Scientist: Which surface does this 68-residue minibinder cover on the UPF0102 protein F2839_06990 from an Actinomycetota bacterium?

Target: MSVNNRQSGNHQSGNQPQENRALGNRWSGNRSSGNRALGRVGENFAAEYLQRRGYFIIDRNWRGGNAEIDIVCQYHATVVFVEVKTRRSVSHGFPIEAITAAKRERMKRAALAWLSEHQHAARAFRFDVISIVLSPEGNHNVSHFENIEL

Starting binder: MNVQIFDAGDYLWQNGPFPLQLQLLSAEGDTVRIRARLWDGRIVTVELEFLSDERVRRTILDERRADQ

Predicted starting complex, target first:
């Protein structure tokens, strides 16, 4: 038997509708490090959170340097590159996970590419992480970690 | 029932009242259901289906005033 049992690259995503009950179990660490749709909801909420706190959103989901920046915004004279992490509360709140060396390099490459394309945009820049917990049990929770080291 | 297609960056209330509270009702595959309390006193329940990286179908499942 030499049949490719894979139809497309997303077999696990379209997994049987009956997996809805397993979805409750999968909310604490499904195969993709987060539901893609859930992550997009979190990114939108993070942008609104920043705007309410006086940040000016410049770009969202910006691609460059073979990487992506979730949010680019400005706070006073500083350009802020933001990574958004969205999690479910069914597995109690997590501390922000350490950023791997590979992720740090991608974030740096994307930021440098953005700065190269937006000359004169800032006198300083920094990296932030926003962690959002969305829960069926209650209201959301936001943790904003400013000026993280990469 | 209001059904609209949005760019992925605009599907929430970016041009309207900011949600004061969000509650995740479900997340399955490319679909998320949320309930949001808005600044203007509405409580909306929406379903967001991500049709692609660029397109979201938003369906308003319920909408009421918080004090109604």
């Amino acid at each position: 038997m030499s049949v490719n049992n894979r139809q497309s690259g997303n077999h696990q995503s379209g997994n049987q509708p009956q997996e809805n009950r397993a979805l409750g179990n999968r909310w604490s660490g499904n195969r993709s490090s987060g539901n893609r749709a859930l992550g997009r909801v979190g990114e939108n909420f993070a942008a609104e959170y920043l705007q309410r706190r006086g940040y000016f959103i410049i770009d969202r989901n910006w691609r460059g340097g073979n990487a992506e920046i979730d949010i680019v915004c400005q706070y006073h004279a500083t350009v802020v590159f933001v990574e958004v992490k969205t999690r479910r509360s069914v597995s109690h709140g997590f501390p922000i996970e350490a950023i791997t060396a590979a992720k740090r390099e991608r974030m740096k490459r994307a930021a440098l590419a953005w700065l190269s394309e937006h000359q004169h945009a800032a006198r300083a820049f920094r990296f932030d992480v926003i962690s959002i917990v969305l829960s069926p049990e209650g209201n959301h929770n936001v943790s904003h970690f400013e000026n993280i080291e990469l | 029932m209001n059904v609209q297609i949005f760019d992925a960056g605009d599907y929430l209330w970016q041009n309207g009242p900011f949600p004061l509270q969000l509650q995740l009702l479900s997340a399955e595959g490319d679909t998320v259901r949320i309930r949001a309390r808005l600044w203007d006193g509405r409580i909306v329940t929406v379903e967001l289906e991500f049709l692609s990286d660029e397109r979201v179908r938003r369906t308003i499942l319920d909408e009421r005033r918080a004090d109604q």

Colleague: It covers a helical face including the target's A37, R40, V41, N44 and F45, plus the strand and loop from L134 to H140. All structures and binding effects here are computed, not measured.

Scientist: Is the binder's Q21Y/Q23E variant worth synthesizing for tighter binding?

Colleague: No, it is predicted to bind worse. In the binder's second strand, Q21 lies against target N139, while Q23 rests on target P136 and hydrogen-bonds to its backbone. Glutamate lacks that hydrogen-bond donor, but the variant has no reliable pose, and either substitution could be responsible.

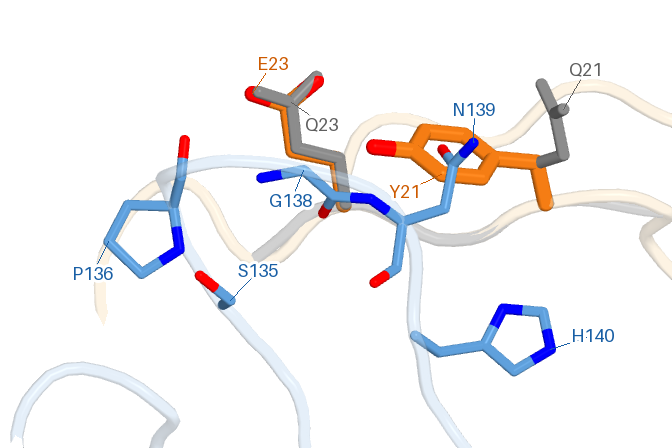
Q21Y/Q23E near target P136 and N139, with old side chains gray, new ones orange and target residues blue. In every panel, a dashed line is a polar contact in that particular model; the text counts only contacts that most of the models share.

Scientist: How would you characterise G29M?

Colleague: Impaired binding is predicted. This loop glycine only grazes target A37, and methionine leaves the placement uncertain. The loop may need glycine's flexibility or small size.

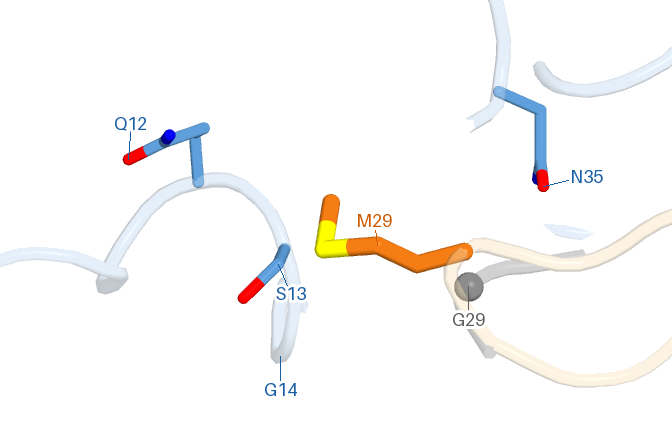
G29M near target G14 and N35.

Scientist: Weaker or stronger with L20H/E28I?

Colleague: Neither, by prediction, so the parent sequence stays. In the second strand, position 20 skims target H140 either way, and 28 has no lasting contact. Binder A27 gains a backbone hydrogen bond to target R88, without evident benefit.

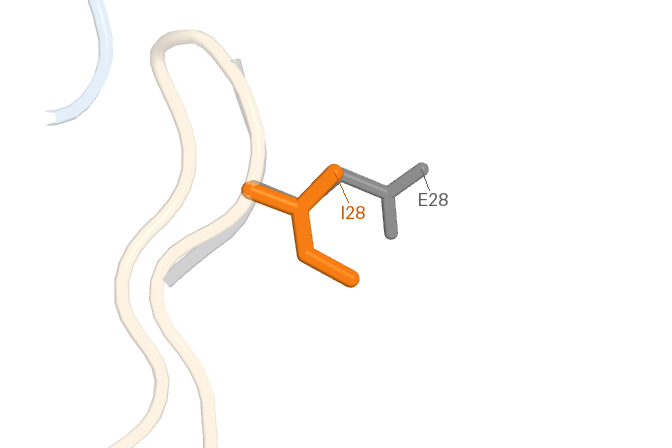
E28I, with no target residue close enough to draw.

Scientist: Is P19W/E28T likely to make the binder stickier?

Colleague: No, likely less sticky. Loop residue P19 sits against target F45, while E28 has no steady partner. No dependable pose emerges; perhaps tryptophan is too bulky to replace proline's compact ring.

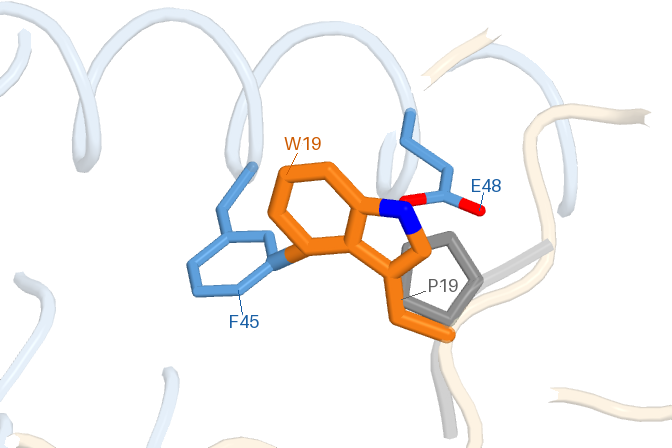
P19W beside target F45 and E48.

Scientist: Would F50W be worth making?

Colleague: No, the prediction is weaker binding. From the fourth strand, F50 covers target A37, R40 and V41. Tryptophan yields no convincing pose, suggesting that this patch suits a phenyl ring better than a larger indole.

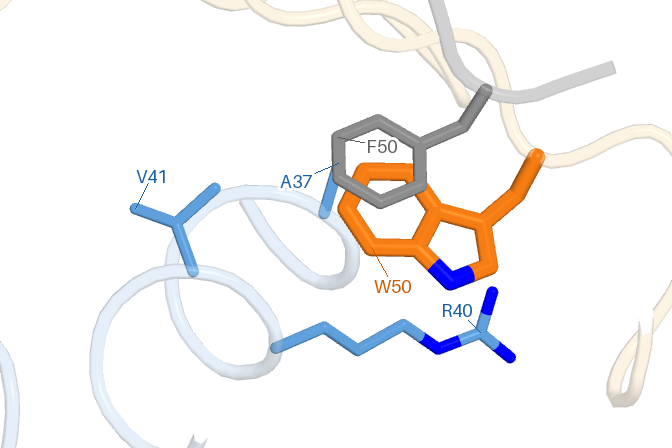
F50W beside target A37, R40 and V41.

Scientist: What is the outcome of L24H/A27M?

Colleague: Reduced predicted binding, with no settled pose. In the second strand, L24 nestles against target L38, L134 and S135 and pairs backbones with S135; A27 just brushes target R88. Polar histidine may suit those leucines poorly, though methionine could contribute.

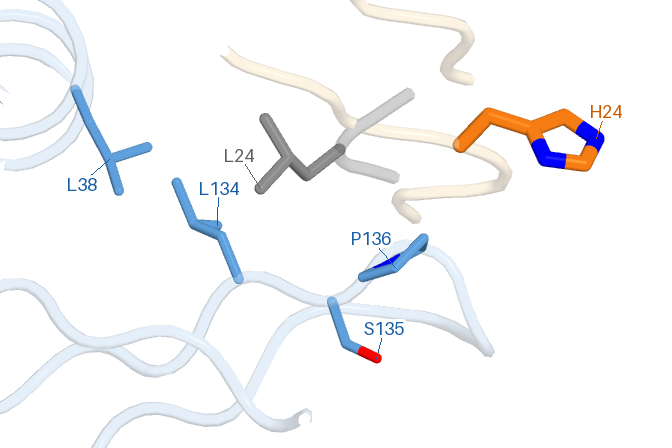
L24H beside target L38, L134, S135 and P136.

Scientist: Does D10S/Y11N bind more weakly or more strongly?

Colleague: More strongly, by prediction, and it becomes the parent sequence. In this loop, Y11 hydrogen-bonds to target N44 and the backbone of R40 and V41, whereas N11 only grazes target E48. S10 lightly meets target N44, where D10 had no steady contact. The pose shifts, and these sparser contacts don't explain the gain.

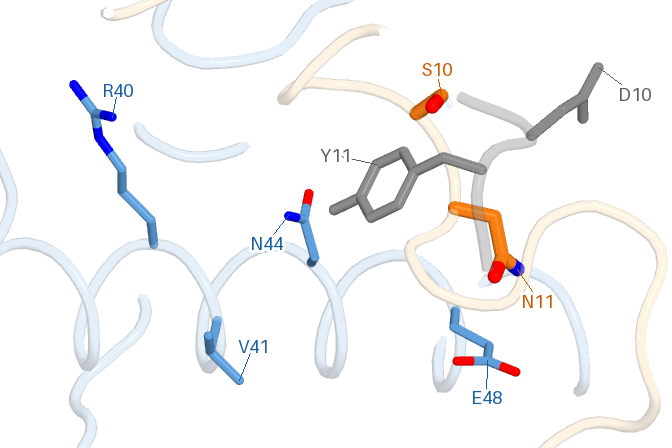
D10S/Y11N near target R40, V41, N44 and E48.

Scientist: Should Q21I/A27D be stickier?

Colleague: No, likely far less sticky. In the new parent, Q21 leans on target H140, and A27 touches target L38 while its backbone bonds to R88. The variant lacks a trustworthy pose. A charge beside that leucine may be costly, but isoleucine's part is unresolved.

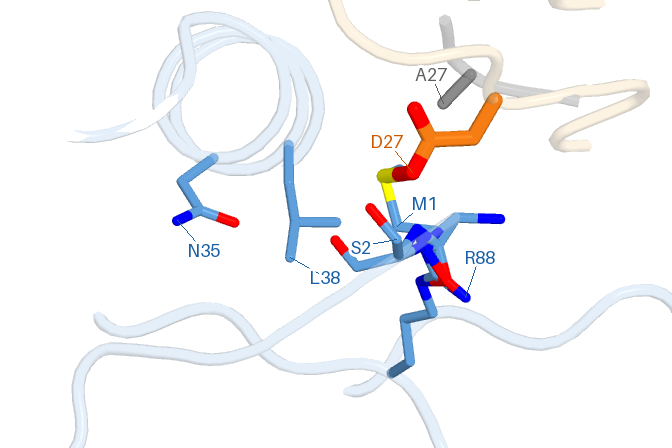
A27D near target N35, L38 and R88.

Scientist: Is L12V/Q23R worth synthesizing?

Colleague: No, it probably binds much worse. Loop residue L12 contacts target V41 and N44, and Q23 fits against target P136 and G138. Valine shortens one side chain while arginine lengthens and charges the other, and no clear pose results.

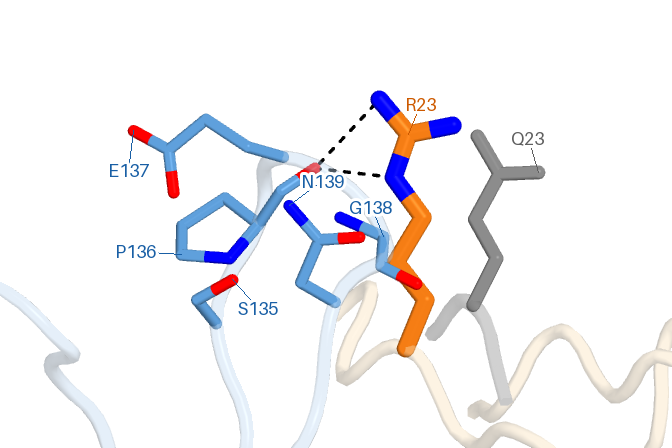
Q23R beside the target's S135 to N139 loop.

Scientist: How do you characterise L12Q/Q23K?

Colleague: Severely impaired in the prediction, also without a reliable pose. Glutamine puts a polar group where leucine met target V41, and lysine replaces the amide that bonded to target P136. Their effects can't be separated.

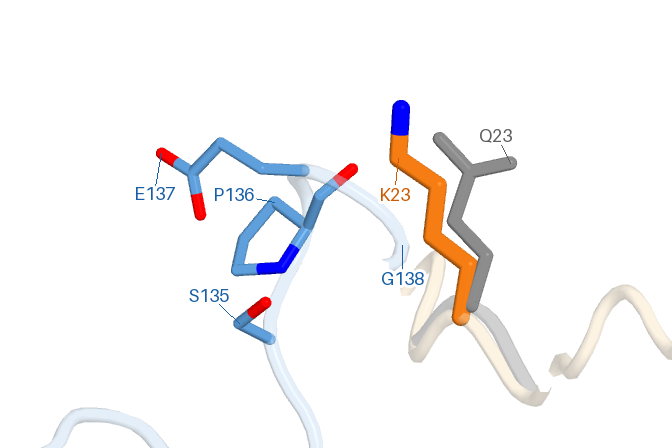
Q23K beside the target's S135 to G138 loop.

Scientist: Weaker or stronger with N11R/G29S?

Colleague: Much weaker, as modelled, with uncertain placement. N11 hardly meets target E48, but G29 now makes a backbone hydrogen bond to target N35. As with methionine, replacing glycine may strain that loop, though arginine could also matter.

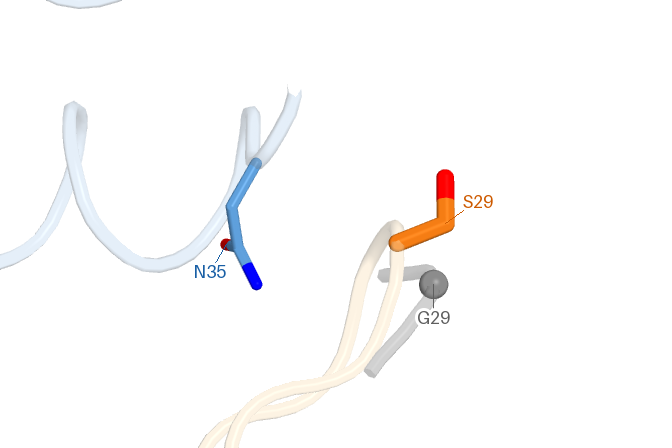
G29S beside target N35.

Scientist: Is G9T/F50Q likely to be stickier?

Colleague: No, likely less so. Loop position 9 keeps its backbone bond to target R60, but Q50 trades target A37, R40 and V41 for R36. The pose shifts: binder T31 gains a backbone bond to target N35, while binder Q21, L24 and V32 lose their respective packing against H140, L38 and V41. Reduced nonpolar contact plausibly explains the result.

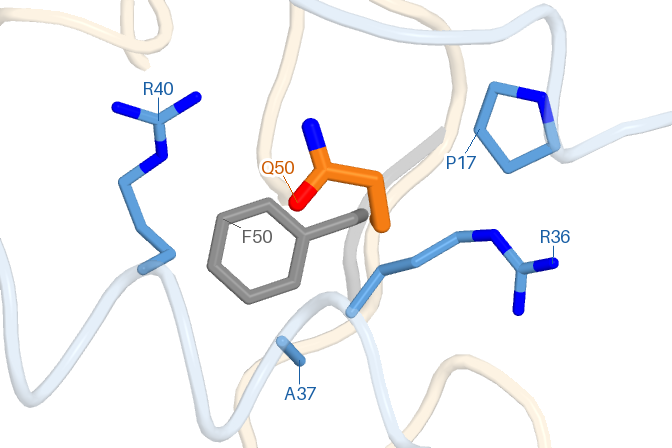
F50Q near target R36, A37 and R40.

Scientist: Does Q23S/S52A merit synthesis?

Colleague: No, far weaker binding is expected, and no firm pose appears. Serine may be too short to reach target P136 as Q23 does. S52, in the fourth strand, bonds to target R40 through backbone that alanine also has, but its hydroxyl could matter indirectly.

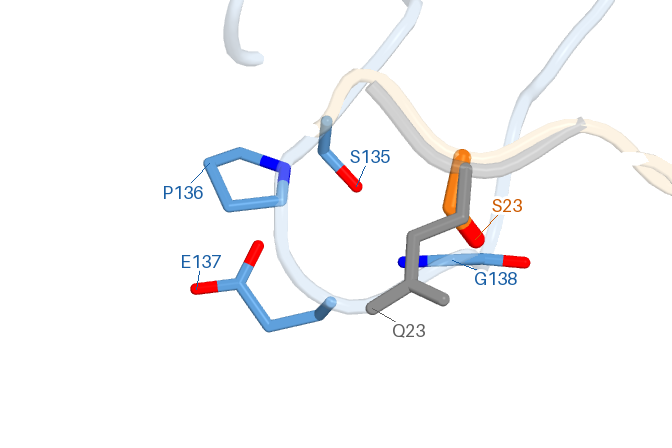
Q23S beside the target's S135 to G138 loop.

Scientist: What is the binding outcome of I5E/L12F?

Colleague: Greatly improved predicted binding, making this the parent sequence. Position 5, in the first strand, has no steady contact either way. F12 meets target V41 and N44 as leucine did, the pose shifts, and binder S10 gains a backbone bond to N44. The broader ring may fill the space better, though neither substitution is isolated.

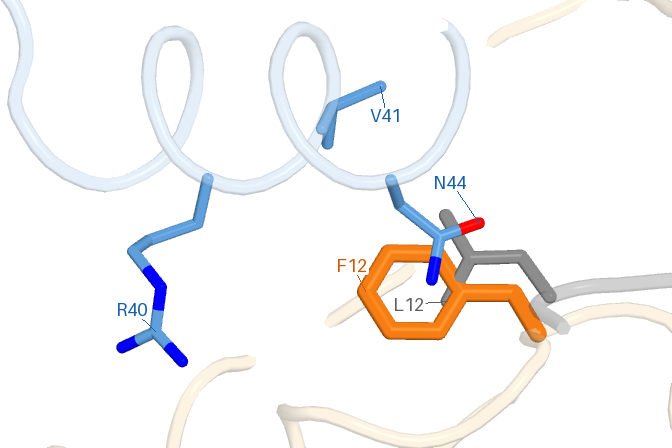
L12F beside target R40, V41 and N44.

Scientist: Is L48E/F50S weaker or stronger?

Colleague: Far weaker by prediction, with no credible pose. In the fourth strand, L48 skims target V41, and F50 covers A37, R40 and V41. Making both polar probably removes the nonpolar surface this helix favors.

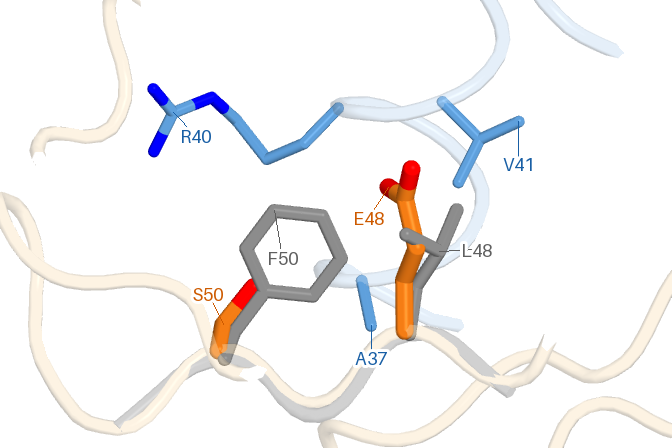
L48E/F50S near target A37, R40 and V41.

Scientist: Would D53Y make it stickier?

Colleague: No, likely much less sticky. Loop residue D53 forms a salt bridge with target R36 and a backbone bond to R40. Tyrosine gives no dependable pose, suggesting that negative charge matters between these arginines.

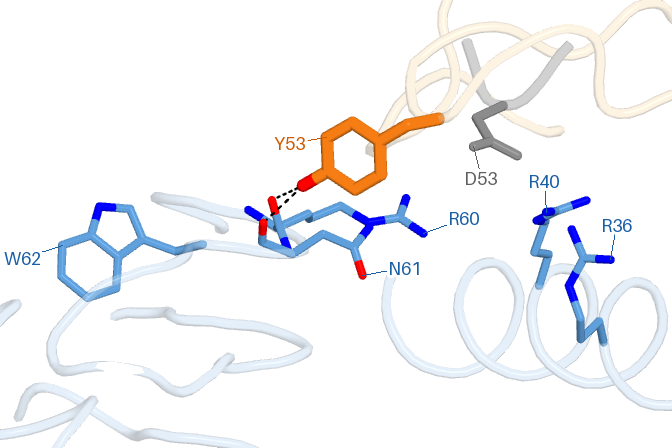
D53Y near target R36, R40 and R60.

Scientist: Is E28Y/D53M worth making?

Colleague: No, it probably binds far worse. M53 rests against target R40 but makes neither of aspartate's bonds, and Y28 loses a faint touch on target N35. Binder L24 swaps side-chain packing on target S135 for R88, and binder V32 loses target L38. The missing salt bridge fits both results at 53.

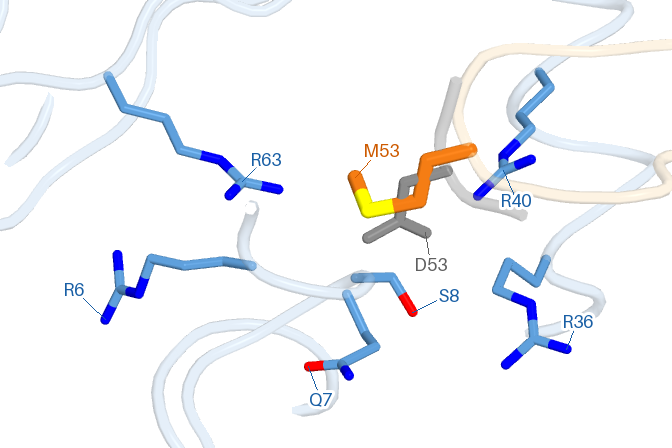
D53M near target R36, R40 and R63.

Scientist: How would you describe G9S/D30L?

Colleague: Heavily impaired predicted binding, without a settled pose. G9 bonds to target R60 through its backbone, and loop residue D30 grazes target A37. Threonine kept that bond at 9, so the contacts offer no clear explanation.

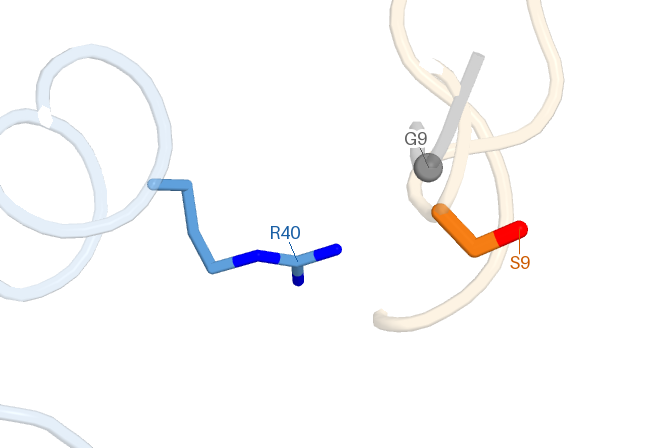
G9S near target R40.

Scientist: Weaker or stronger with P17D?

Colleague: Stronger in the prediction, so it is carried forward. Neither residue at this loop position steadily contacts the target, so contacts don't explain the gain. The pose shifts, perhaps because replacing proline lets the loop relax.

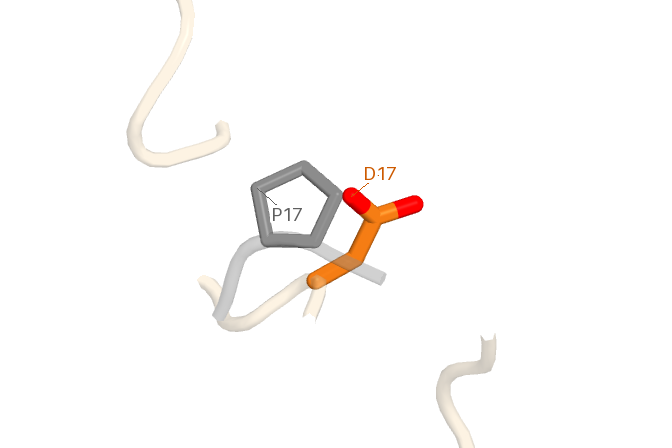
P17D, with no target residue close enough to draw.

Scientist: Which design is best overall?

Colleague: The one carrying I5E/D10S/Y11N/L12F/P17D, predicted to bind far better than the start, with a confidently modelled interface.

Final binder: MNVQEFDAGSNFWQNGDFPLQLQLLSAEGDTVRIRARLWDGRIVTVELEFLSDERVRRTILDERRADQ

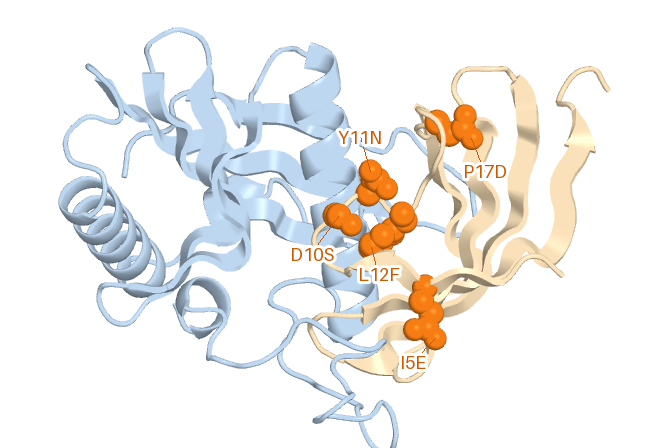
The final complex, with the target pale blue, the binder pale orange and changed side chains as orange spheres.

Scientist: So what does this target want from a binder?

Colleague: The predictions favor nonpolar cover for its helix and neighboring strand: binder F50 and V32 over target A37 and V41, L22 and P19 against F45, and L24 against L38 and L134. They favor an acidic D53 beside target R36, Q23's amide at P136, and a flexible G29 near N35. The favored loop along the helix has S10 bonding to target N44, asparagine at 11 and phenylalanine at 12, although those arrive in pairs of substitutions, plus aspartate at 17.

The clearest things to avoid, each seen as a single substitution, are tryptophan at 50, methionine at 29 and tyrosine at 53. Paired substitutions also argue, less firmly, against polar residues at 24 or 50 and against replacing Q23.